Designing a minibinder against Halioglobus phosphoglycerate mutase

This site on phosphoglycerate mutase from Halioglobus posed a mixed chemical problem. Aromatic side chains lay near a cluster of arginines, so a binder had to cover an oily surface while accommodating charges that are costly to remove from water. The starting point was a 76-residue minibinder.

Target sequence: MNRRLTLLRHAHAERPAGRCVGQWEHPLSTHGQRQIAALASHWTGPLPSRIVSSDIGRARQTAEILADLLNAPAPHIDVRLREISMGHWEGQSWDTLYATHQAAVDHWGQHWVDEGPPGGESAVQVAERMHAVVDQSPPGTLLVGHRGALGILLCELAGQPLTGAFNYSFANAAPVSLN

Starting binder: MNPVFVMALEPYLDEVIDPNGDPILRITPEGDPDASSSSSALRIRITEEGKERLKERIKEADSAALRGAKLELRPA

Folding the sequences together gives this model.
Amino acid sequence: MNRRLTLLRHAHAERPAGRCVGQWEHPLSTHGQRQIAALASHWTGPLPSRIVSSDIGRARQTAEILADLLNAPAPHIDVRLREISMGHWEGQSWDTLYATHQAAVDHWGQHWVDEGPPGGESAVQVAERMHAVVDQSPPGTLLVGHRGALGILLCELAGQPLTGAFNYSFANAAPVSLN
Amino acid sequence: MNPVFVMALEPYLDEVIDPNGDPILRITPEGDPDASSSSSALRIRITEEGKERLKERIKEADSAALRGAKLELRPA
């Protein structure tokens, strides 16, 4: 299928190292703002005819700033582009989670395709909602999202096992084309 | 690959990934039974300086989630 879509992971954001993030909010960093400016100044090819972004602030801000700098249409928000939800683990340090809930963390690390953390999402659930957005996206659409969810989407679209979803490496603010 | 490992590593990766970098750094968790020769490794473009910075950050973090990470440079 010829989708002619572009995926973009949000620009660099401020966040405490060592914590489980998921959908937890963190602002764009100064470095992230510079990444967006550089992306806009070096943008090649046609401008996106439509921009759709996760509602999570770091993605929304990336999309809004980029659209303004490119003179592209204002972004639409679609919550289905959110990062994988880590549920009750969001905001906790990984060291604390390992110290207090090691068996649950190990279990999720082995079964994450079909099971979410408590209150969170499985990779299958993320794949379904991300795939639906892609199916509804006309050619020329730029989708602004998050590394985990984008990696899951790439496996889903390629027909690859979701166990490989976290092998994808997305640089902040570096576009990836889908055909 | 185990998403806990990748999520714990991500803030340090975000400081060093360079889409124009060469070589490609292959990163594997030491305790992962699929890590040694499989496609389960995380691969990033990086500079030599970025690799050394990443090693330092992992060591300083001394995190259970990152225990035993192995970093190998490979040609692009």
């Amino acid at each position: 299928m010829n989708r002619r879509l572009t995926l973009l992971r949000h620009a660099h954001a401020e966040r405490p190292a060592g914590r489980c993030v998921g959908q937890w909010e963190h602002p764009l960093s100064t470095h992230g703002q510079r990444q967006i400016a550089a992306l806009a100044s070096h943008w090649t090819g046609p401008l996106p005819s439509r921009i759709v972004s996760s509602d999570i602030g770091r993605a929304r801000q990336t999309a809004e700033i980029l659209a303004d700098l490119l003179n592209a249409p204002a972004p639409h928000i679609d919550v289905r582009l959110r990062e994988i939800s880590m549920g009750h683990w969001e905001g906790q340090s990984w060291d604390t989670l390992y110290a207090t809930h090691q068996a649950a963390v190990d279990h999720w690390g082995q079964h994450w395709v079909d099971e979410g953390p408590p209150g969170g999402e499985s990779a299958v659930q993320v794949a379904e909602r991300m795939h639906a957005v892609v199916d509804q996206s006309p050619p020329g659409t730029l989708l602004v999202g998050h590394r985990g969810a984008l990696g899951i989407l790439l496996c889903e679209l390629a027909g690859q096992p979701l166990t490989g979803a976290f092998n994808y490496s997305f640089a902040n603010a570096a576009p990836v084309s889908l055909n | 690959m185990n998403p806990v490992f990748v999520m714990a590593l991500e803030p340090y990766l975000d400081e060093v990934i360079d889409p124009n970098g060469d070589p490609i750094l292959r990163i594997t968790p030491e305790g992962d039974p699929d890590a040694s020769s499989s496609s389960s490794a995380l691969r990033i473009r990086i500079t030599e300086e970025g690799k050394e910075r990443l090693k330092e950050r992992i060591k300083e973090a001394d995190s259970a989630a990152l225990r035993g990470a192995k970093l190998e440079l490979r040609p692009a």

All structures and binding outcomes here were computer predictions, not measurements. Each candidate was made from, and compared with, the best design so far, called the parent. Changes always refer to the binder, whose first helix lay across both parts of the site.

Candidate 1. With p.Phe5Leu, the design ranked lower. Neither side chain at this first-helix position held a steady target contact. Elsewhere, the binder's Met1 gained a backbone hydrogen bond to the target's Trp112, but Met1 and Ser39 lost theirs to the target's Asn167, and binder Val4 left target Val105. The phenylalanine may have helped position the helix indirectly, and it was retained.

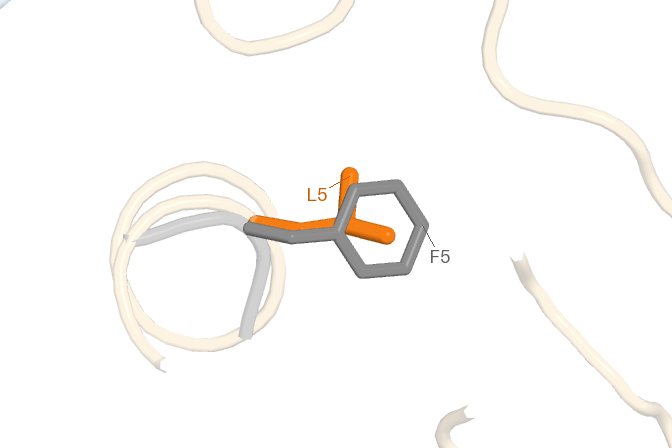
The p.Phe5Leu change, with no target residue near enough to draw; close-ups show old side chains in gray, new ones in orange and target residues in blue. Throughout, dashed lines are the polar contacts of just the one model drawn; the discussion ignores those that don't recur across predictions.

Candidate 2. The change p.Pro23Leu gave a better predicted binder and was carried forward. This first-strand position made no lasting contact before or after, and the binder's Pro19 lost its packing against the target's Ala171, so the contacts did not explain the gain. Leucine, unlike proline, can donate a backbone hydrogen bond and may have suited the strand better.

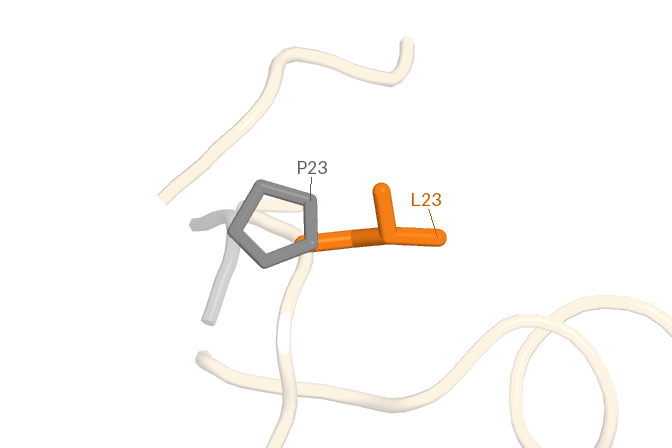
The p.Pro23Leu change, with no target residue within drawing range.

Candidate 3. The change p.Asp14Glu was strongly disfavored by the calculation. In the parent's first helix, Asp14 formed salt bridges with the target's Arg9 and Arg15; with glutamate, the binder could not be placed reliably. Glutamate keeps the charge but is one methylene longer, suggesting that the carboxylate's exact position mattered. Aspartate stayed.

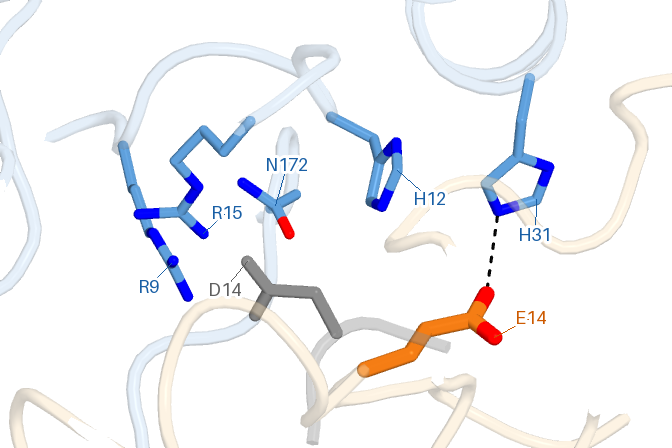
The p.Asp14Glu change beside target Arg9, His12, Arg15 and Asn172.

Candidate 4. Together, p.Glu10Tyr and p.Ala64Ile made a far poorer predicted binder. Glu10, in the first helix, had formed salt bridges with the target's Arg9, Arg15 and Arg147. Tyrosine rested against Arg9 and Arg147 and hydrogen-bonded to the backbone of target Phe170, but offered no countercharge. In its loop, Ile64 kept alanine's contacts with target Asp95 and Tyr98, while binder Met1, Asn2 and Met7 lost contacts. The missing charge seemed the likelier cause, although it was not tested alone, and both changes were dropped.

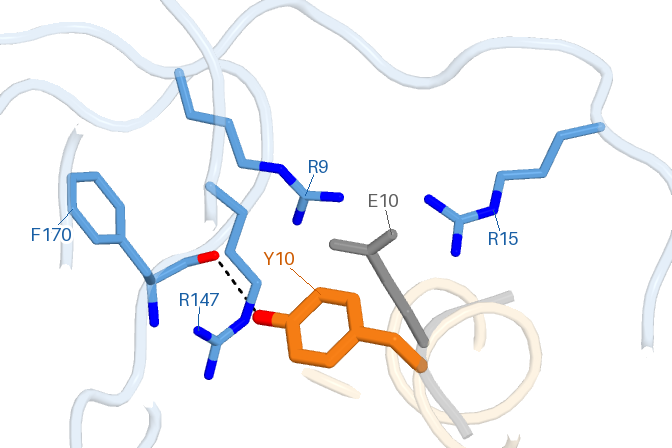
The p.Glu10Tyr change with target Arg9, Arg15, Arg147 and Phe170.

Candidate 5. Combining p.Ile17Gln, p.Asp34Asn and p.Arg43Glu improved the modelled interface, and this became the parent. Loop residue 17 lay against the target's Ala171 both before and after, loop residue 34 stayed clear of the target, and second-strand residue 43 still only grazed target Ser169. The binder's Asn2 lost contact with target Gly109. The contacts offered no clear explanation, and no single change could be credited.

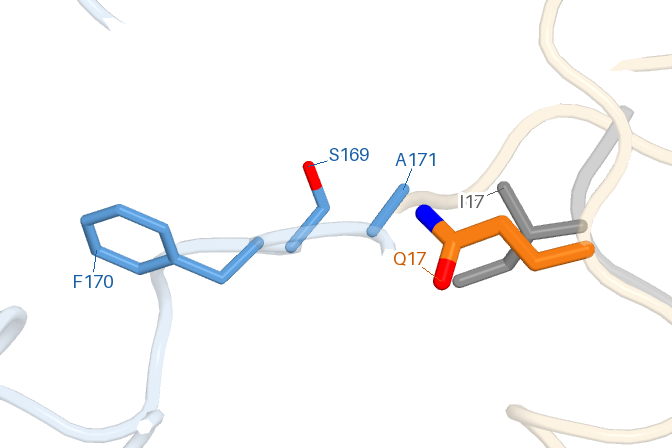
The p.Ile17Gln change near target Ser169, Phe170 and Ala171.

Candidate 6. The change p.Met1His was predicted to impair binding. The backbone of the N-terminal methionine had hydrogen-bonded to the target's Thr163 backbone and to Asn167, whereas histidine merely brushed those residues and Trp112. A side chain can influence where its backbone settles, and the flexible methionine, which was kept, perhaps allowed a closer approach.

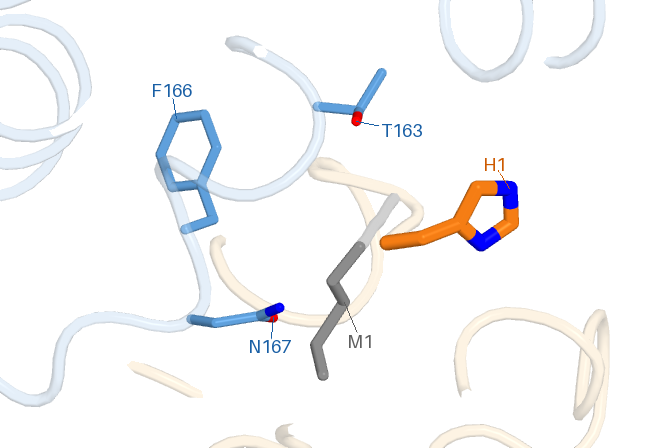
The p.Met1His change with target Thr163, Phe166 and Asn167.

Candidate 7. A design carrying p.Ala41Gln and p.Ile44His ranked much lower and was discarded. In the loop before the second strand, Gln41 lost alanine's backbone hydrogen bond to the target's Asn167, and binder Met1 lost its bond there too. On the strand, His44 packed against target Ser169, which isoleucine had scarcely reached, and binder Gln17 gained a hydrogen bond to that serine. These additions apparently did not compensate.

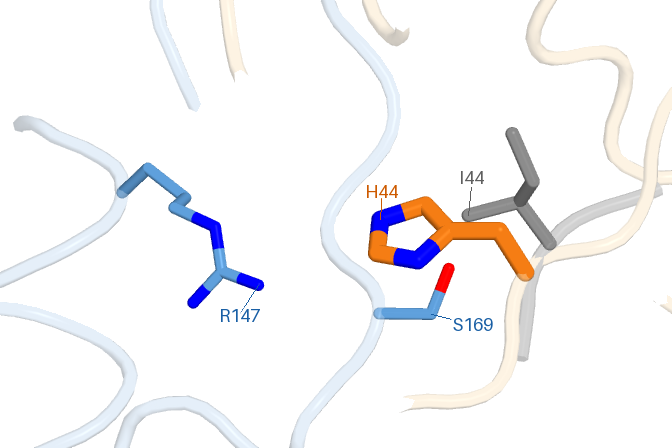
The p.Ile44His change beside target Arg147 and Ser169.

Candidate 8. With p.Glu10Asp, p.Pro11Asp and p.Gln17His, the modelled interface deteriorated sharply, leaving no dependable binding geometry. In the parent, Glu10 had paired with the target's Arg9 and Arg15, its helix neighbor Pro11 had skimmed target Arg15 and Ala17, and Gln17 had rested on target Ala171. Aspartate may have been too short at position 10, though the other changes could also have been responsible. Extra negative charge was evidently not enough, and the parent stood.

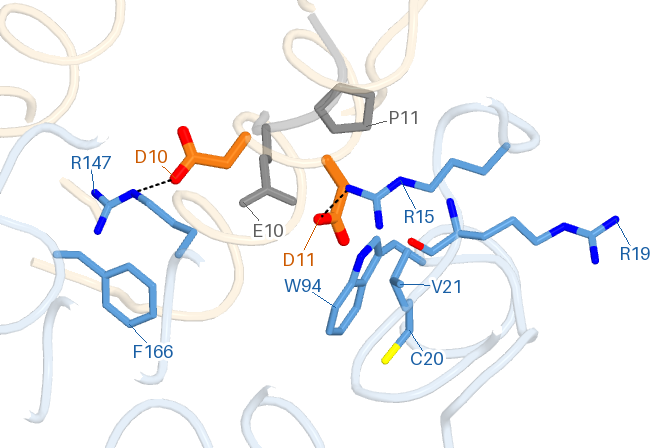
The p.Glu10Asp and p.Pro11Asp changes among target residues including Arg15, Trp94, Arg147 and Phe166.

Candidate 9. The calculation strongly disfavored the combination of p.Pro3Ala, p.Arg57Lys and p.Asp62Ser. At the start of the first helix, Pro3 had nestled against the target's Trp108, Trp112 and Phe166. Alanine kept the tryptophans and added a backbone hydrogen bond to target Gly109, but lost Phe166. Loop residue Ser62 gained a hydrogen bond to target Asp95, and second-helix residue 57 remained out of contact. Binder Met1 lost its backbone bonds, and binder Met7 left target Trp94. Proline's ring may have fitted the aromatic surface better, and none of the changes was kept.

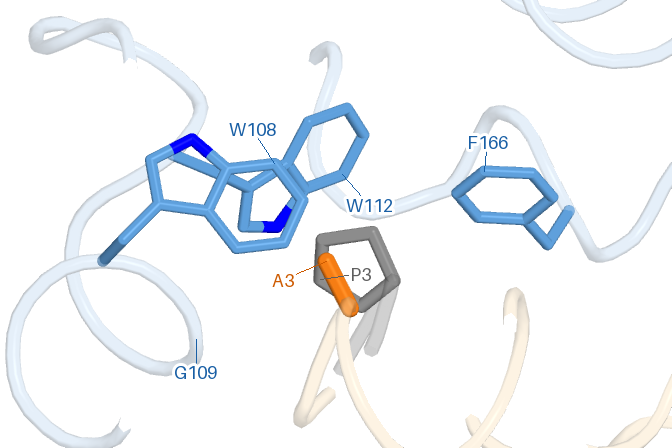
The p.Pro3Ala change with target Trp108, Gly109, Trp112 and Phe166.

Candidate 10. Introducing p.Met7Trp and p.Glu43Tyr produced a much poorer predicted binder, which was set aside. From the first helix, Met7 had packed against the target's Met86, Trp94, Trp108 and Phe166; tryptophan exchanged Trp94 for Ile84. Residue 43 remained marginal. Binder Met1 lost its backbone bonds, and binder Asp14 lost its salt bridge to target Arg15, suggesting that the rigid indole had nudged the helix out of place.

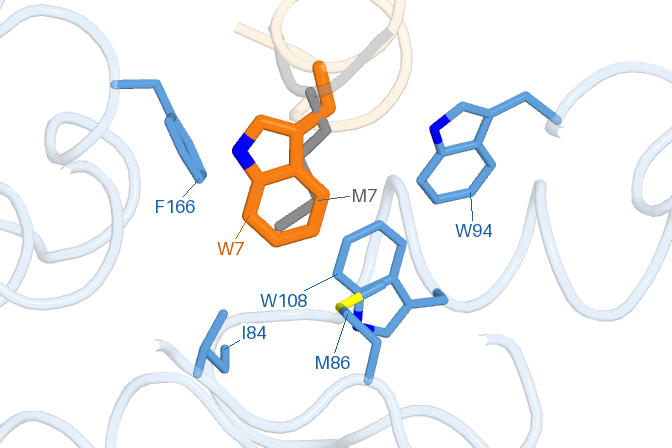
The p.Met7Trp change among target Ile84, Met86, Trp94, Trp108 and Phe166.

Candidate 11. Pairing p.Asp14Val with p.Ala64Val was predicted to impair binding severely. No trustworthy complex emerged to replace the parent's, in which Asp14 paired with the target's Arg9 and Arg15 and Ala64 met target Asp95 and Tyr98. Valine cannot form salt bridges, and the earlier glutamate result made position 14 the stronger suspect. Neither change was kept.

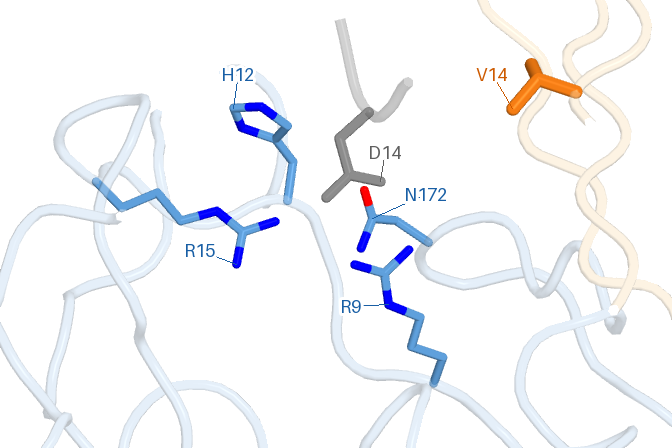
The p.Asp14Val change laid onto the parent's pose, with target Arg9, His12, Arg15 and Asn172.

Candidate 12. With p.Ala65Asn, the ranking was essentially unchanged, and the parent remained. This loop alanine had touched the target's Trp94 and Tyr98; asparagine kept only Tyr98 but added a hydrogen bond to it. Binder Ser63 lost its bond to target Asp95, and binder Ala64 left Tyr98, so gains and losses plausibly cancelled.

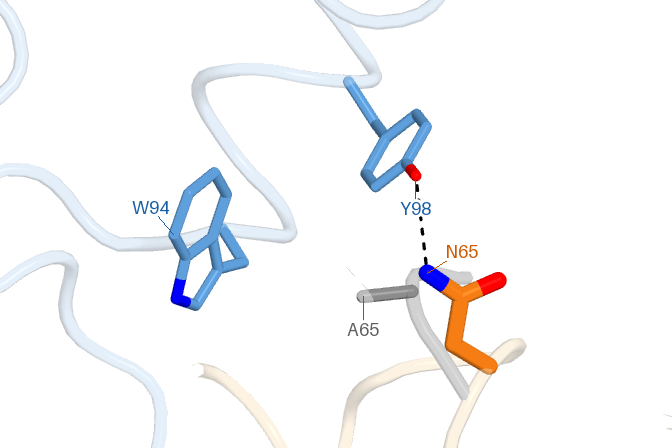
The p.Ala65Asn change beside target Trp94 and Tyr98.

Candidate 13. The pair p.Gly21Ala and p.Ala64Pro was favored by the calculation, and both were adopted. Loop residue 21 had no steady contact in either form. Pro64 still lay against the target's Tyr98 but, lacking an amide hydrogen, gave up the backbone bond to target Asp95. Binder Asn2 regained target Gly109, and binder Glu43 formed a backbone hydrogen bond to target Ser169. Both changes restrict backbone motion and might have steadied their loops, though their effects were not separated.

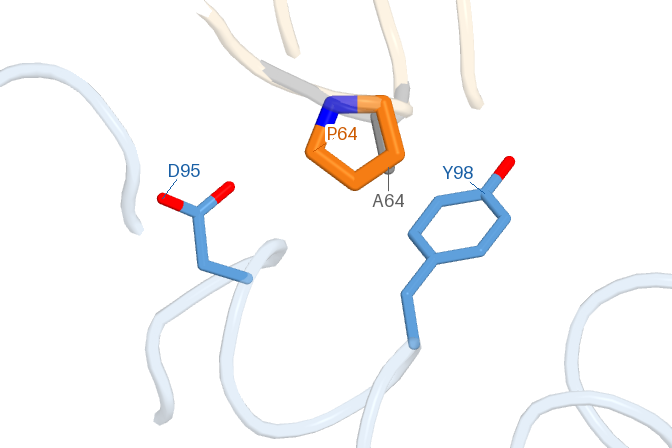
The p.Ala64Pro change with target Asp95 and Tyr98.

Candidate 14. The first-helix changes p.Val4Ile, p.Val6Phe and p.Ala8Phe together ranked lower and were dropped. Ile4 kept valine's contacts with the target's Trp94, Tyr98 and Trp108 but lost Val105. Phe6 stayed against target Phe166, and Phe8 added target Gly18 to its Trp94 contact. Binder Met1 lost its backbone bonds, and binder Pro64 left Tyr98, so the added bulk may have disturbed the fit.

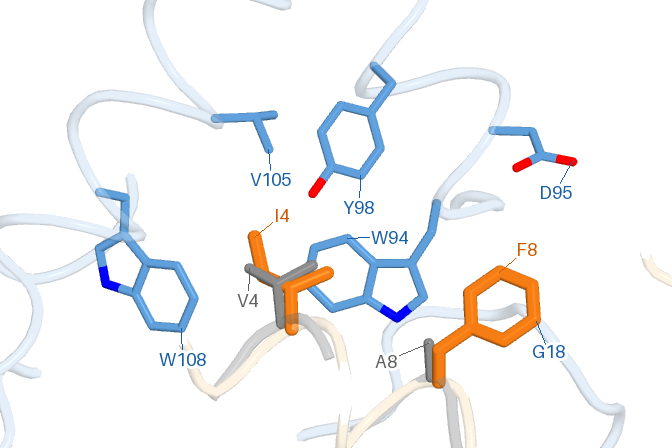
The p.Val4Ile and p.Ala8Phe changes near target Gly18, Trp94, Tyr98, Val105 and Trp108.

Candidate 15. Under p.Glu10Lys, p.Asp14Asn and p.Ser39Lys, the modelled interface deteriorated drastically, and no convincing placement was found. The parent's Glu10 and Asp14 had paired with the target's arginines, although Glu10 also lay near the like-charged target Glu83, and loop residue Ser39 had a backbone bond to target Asn167. Reversing one charge and neutralizing the other probably removed the attraction to the arginine cluster. The parent was retained.

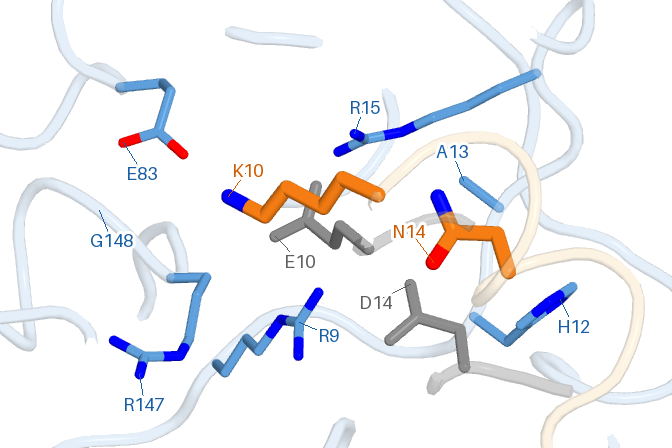
The p.Glu10Lys and p.Asp14Asn changes with target Arg9, Arg15, Glu83 and Arg147.

Candidate 16. The change p.Lys51Arg left predicted binding about the same and was not adopted. Both side chains are positive, and neither engaged the target steadily from this second-helix position.

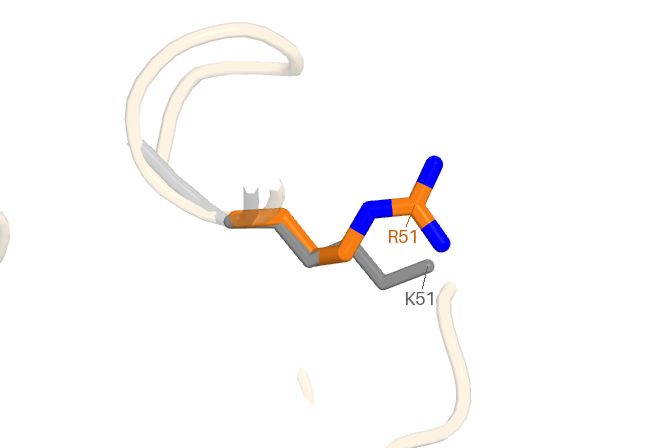
The p.Lys51Arg change, with no target residue close enough to show.

The best design was candidate 13, which carried p.Ile17Gln, p.Gly21Ala, p.Pro23Leu, p.Asp34Asn, p.Arg43Glu and p.Ala64Pro. It ranked far higher than the start, and its interface was predicted with confidence.

Final binder: MNPVFVMALEPYLDEVQDPNADLILRITPEGDPNASSSSSALEIRITEEGKERLKERIKEADSPALRGAKLELRPA

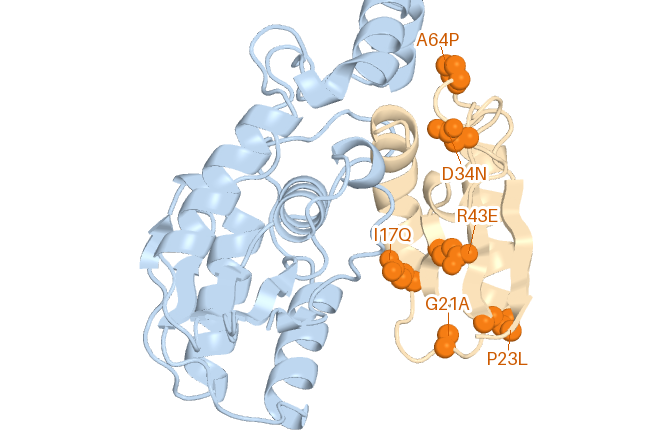
The final complex, with the target in pale blue, the binder in pale orange and side chains that differ from the start as orange spheres.

The predictions favored keeping the first helix as it began. Facing the target's Arg9, Arg15 and Arg147, they favored carboxylates of particular reach: glutamate at binder position 10 and aspartate at 14, although only position 14 was tested alone. Against the target's Trp94, Tyr98, Trp108, Trp112 and Phe166, they favored modest nonpolar side chains, namely the binder's Pro3, Val4, Val6, Met7 and Ala8. Backbone hydrogen bonds from binder Met1, Ser39, Ala41 and Glu43 to the target's Thr163, Asn167 and Ser169 completed the modelled interface, with binder Pro64 and Ala65 resting on target Tyr98.

The calculation disfavored designs that altered either carboxylate, crowded the helix face with large rings, or loosened the backbone bonds of Met1. Its gains came from changes at the edge of the interface or outside it, though even there the loss of Phe5 was predicted to be costly.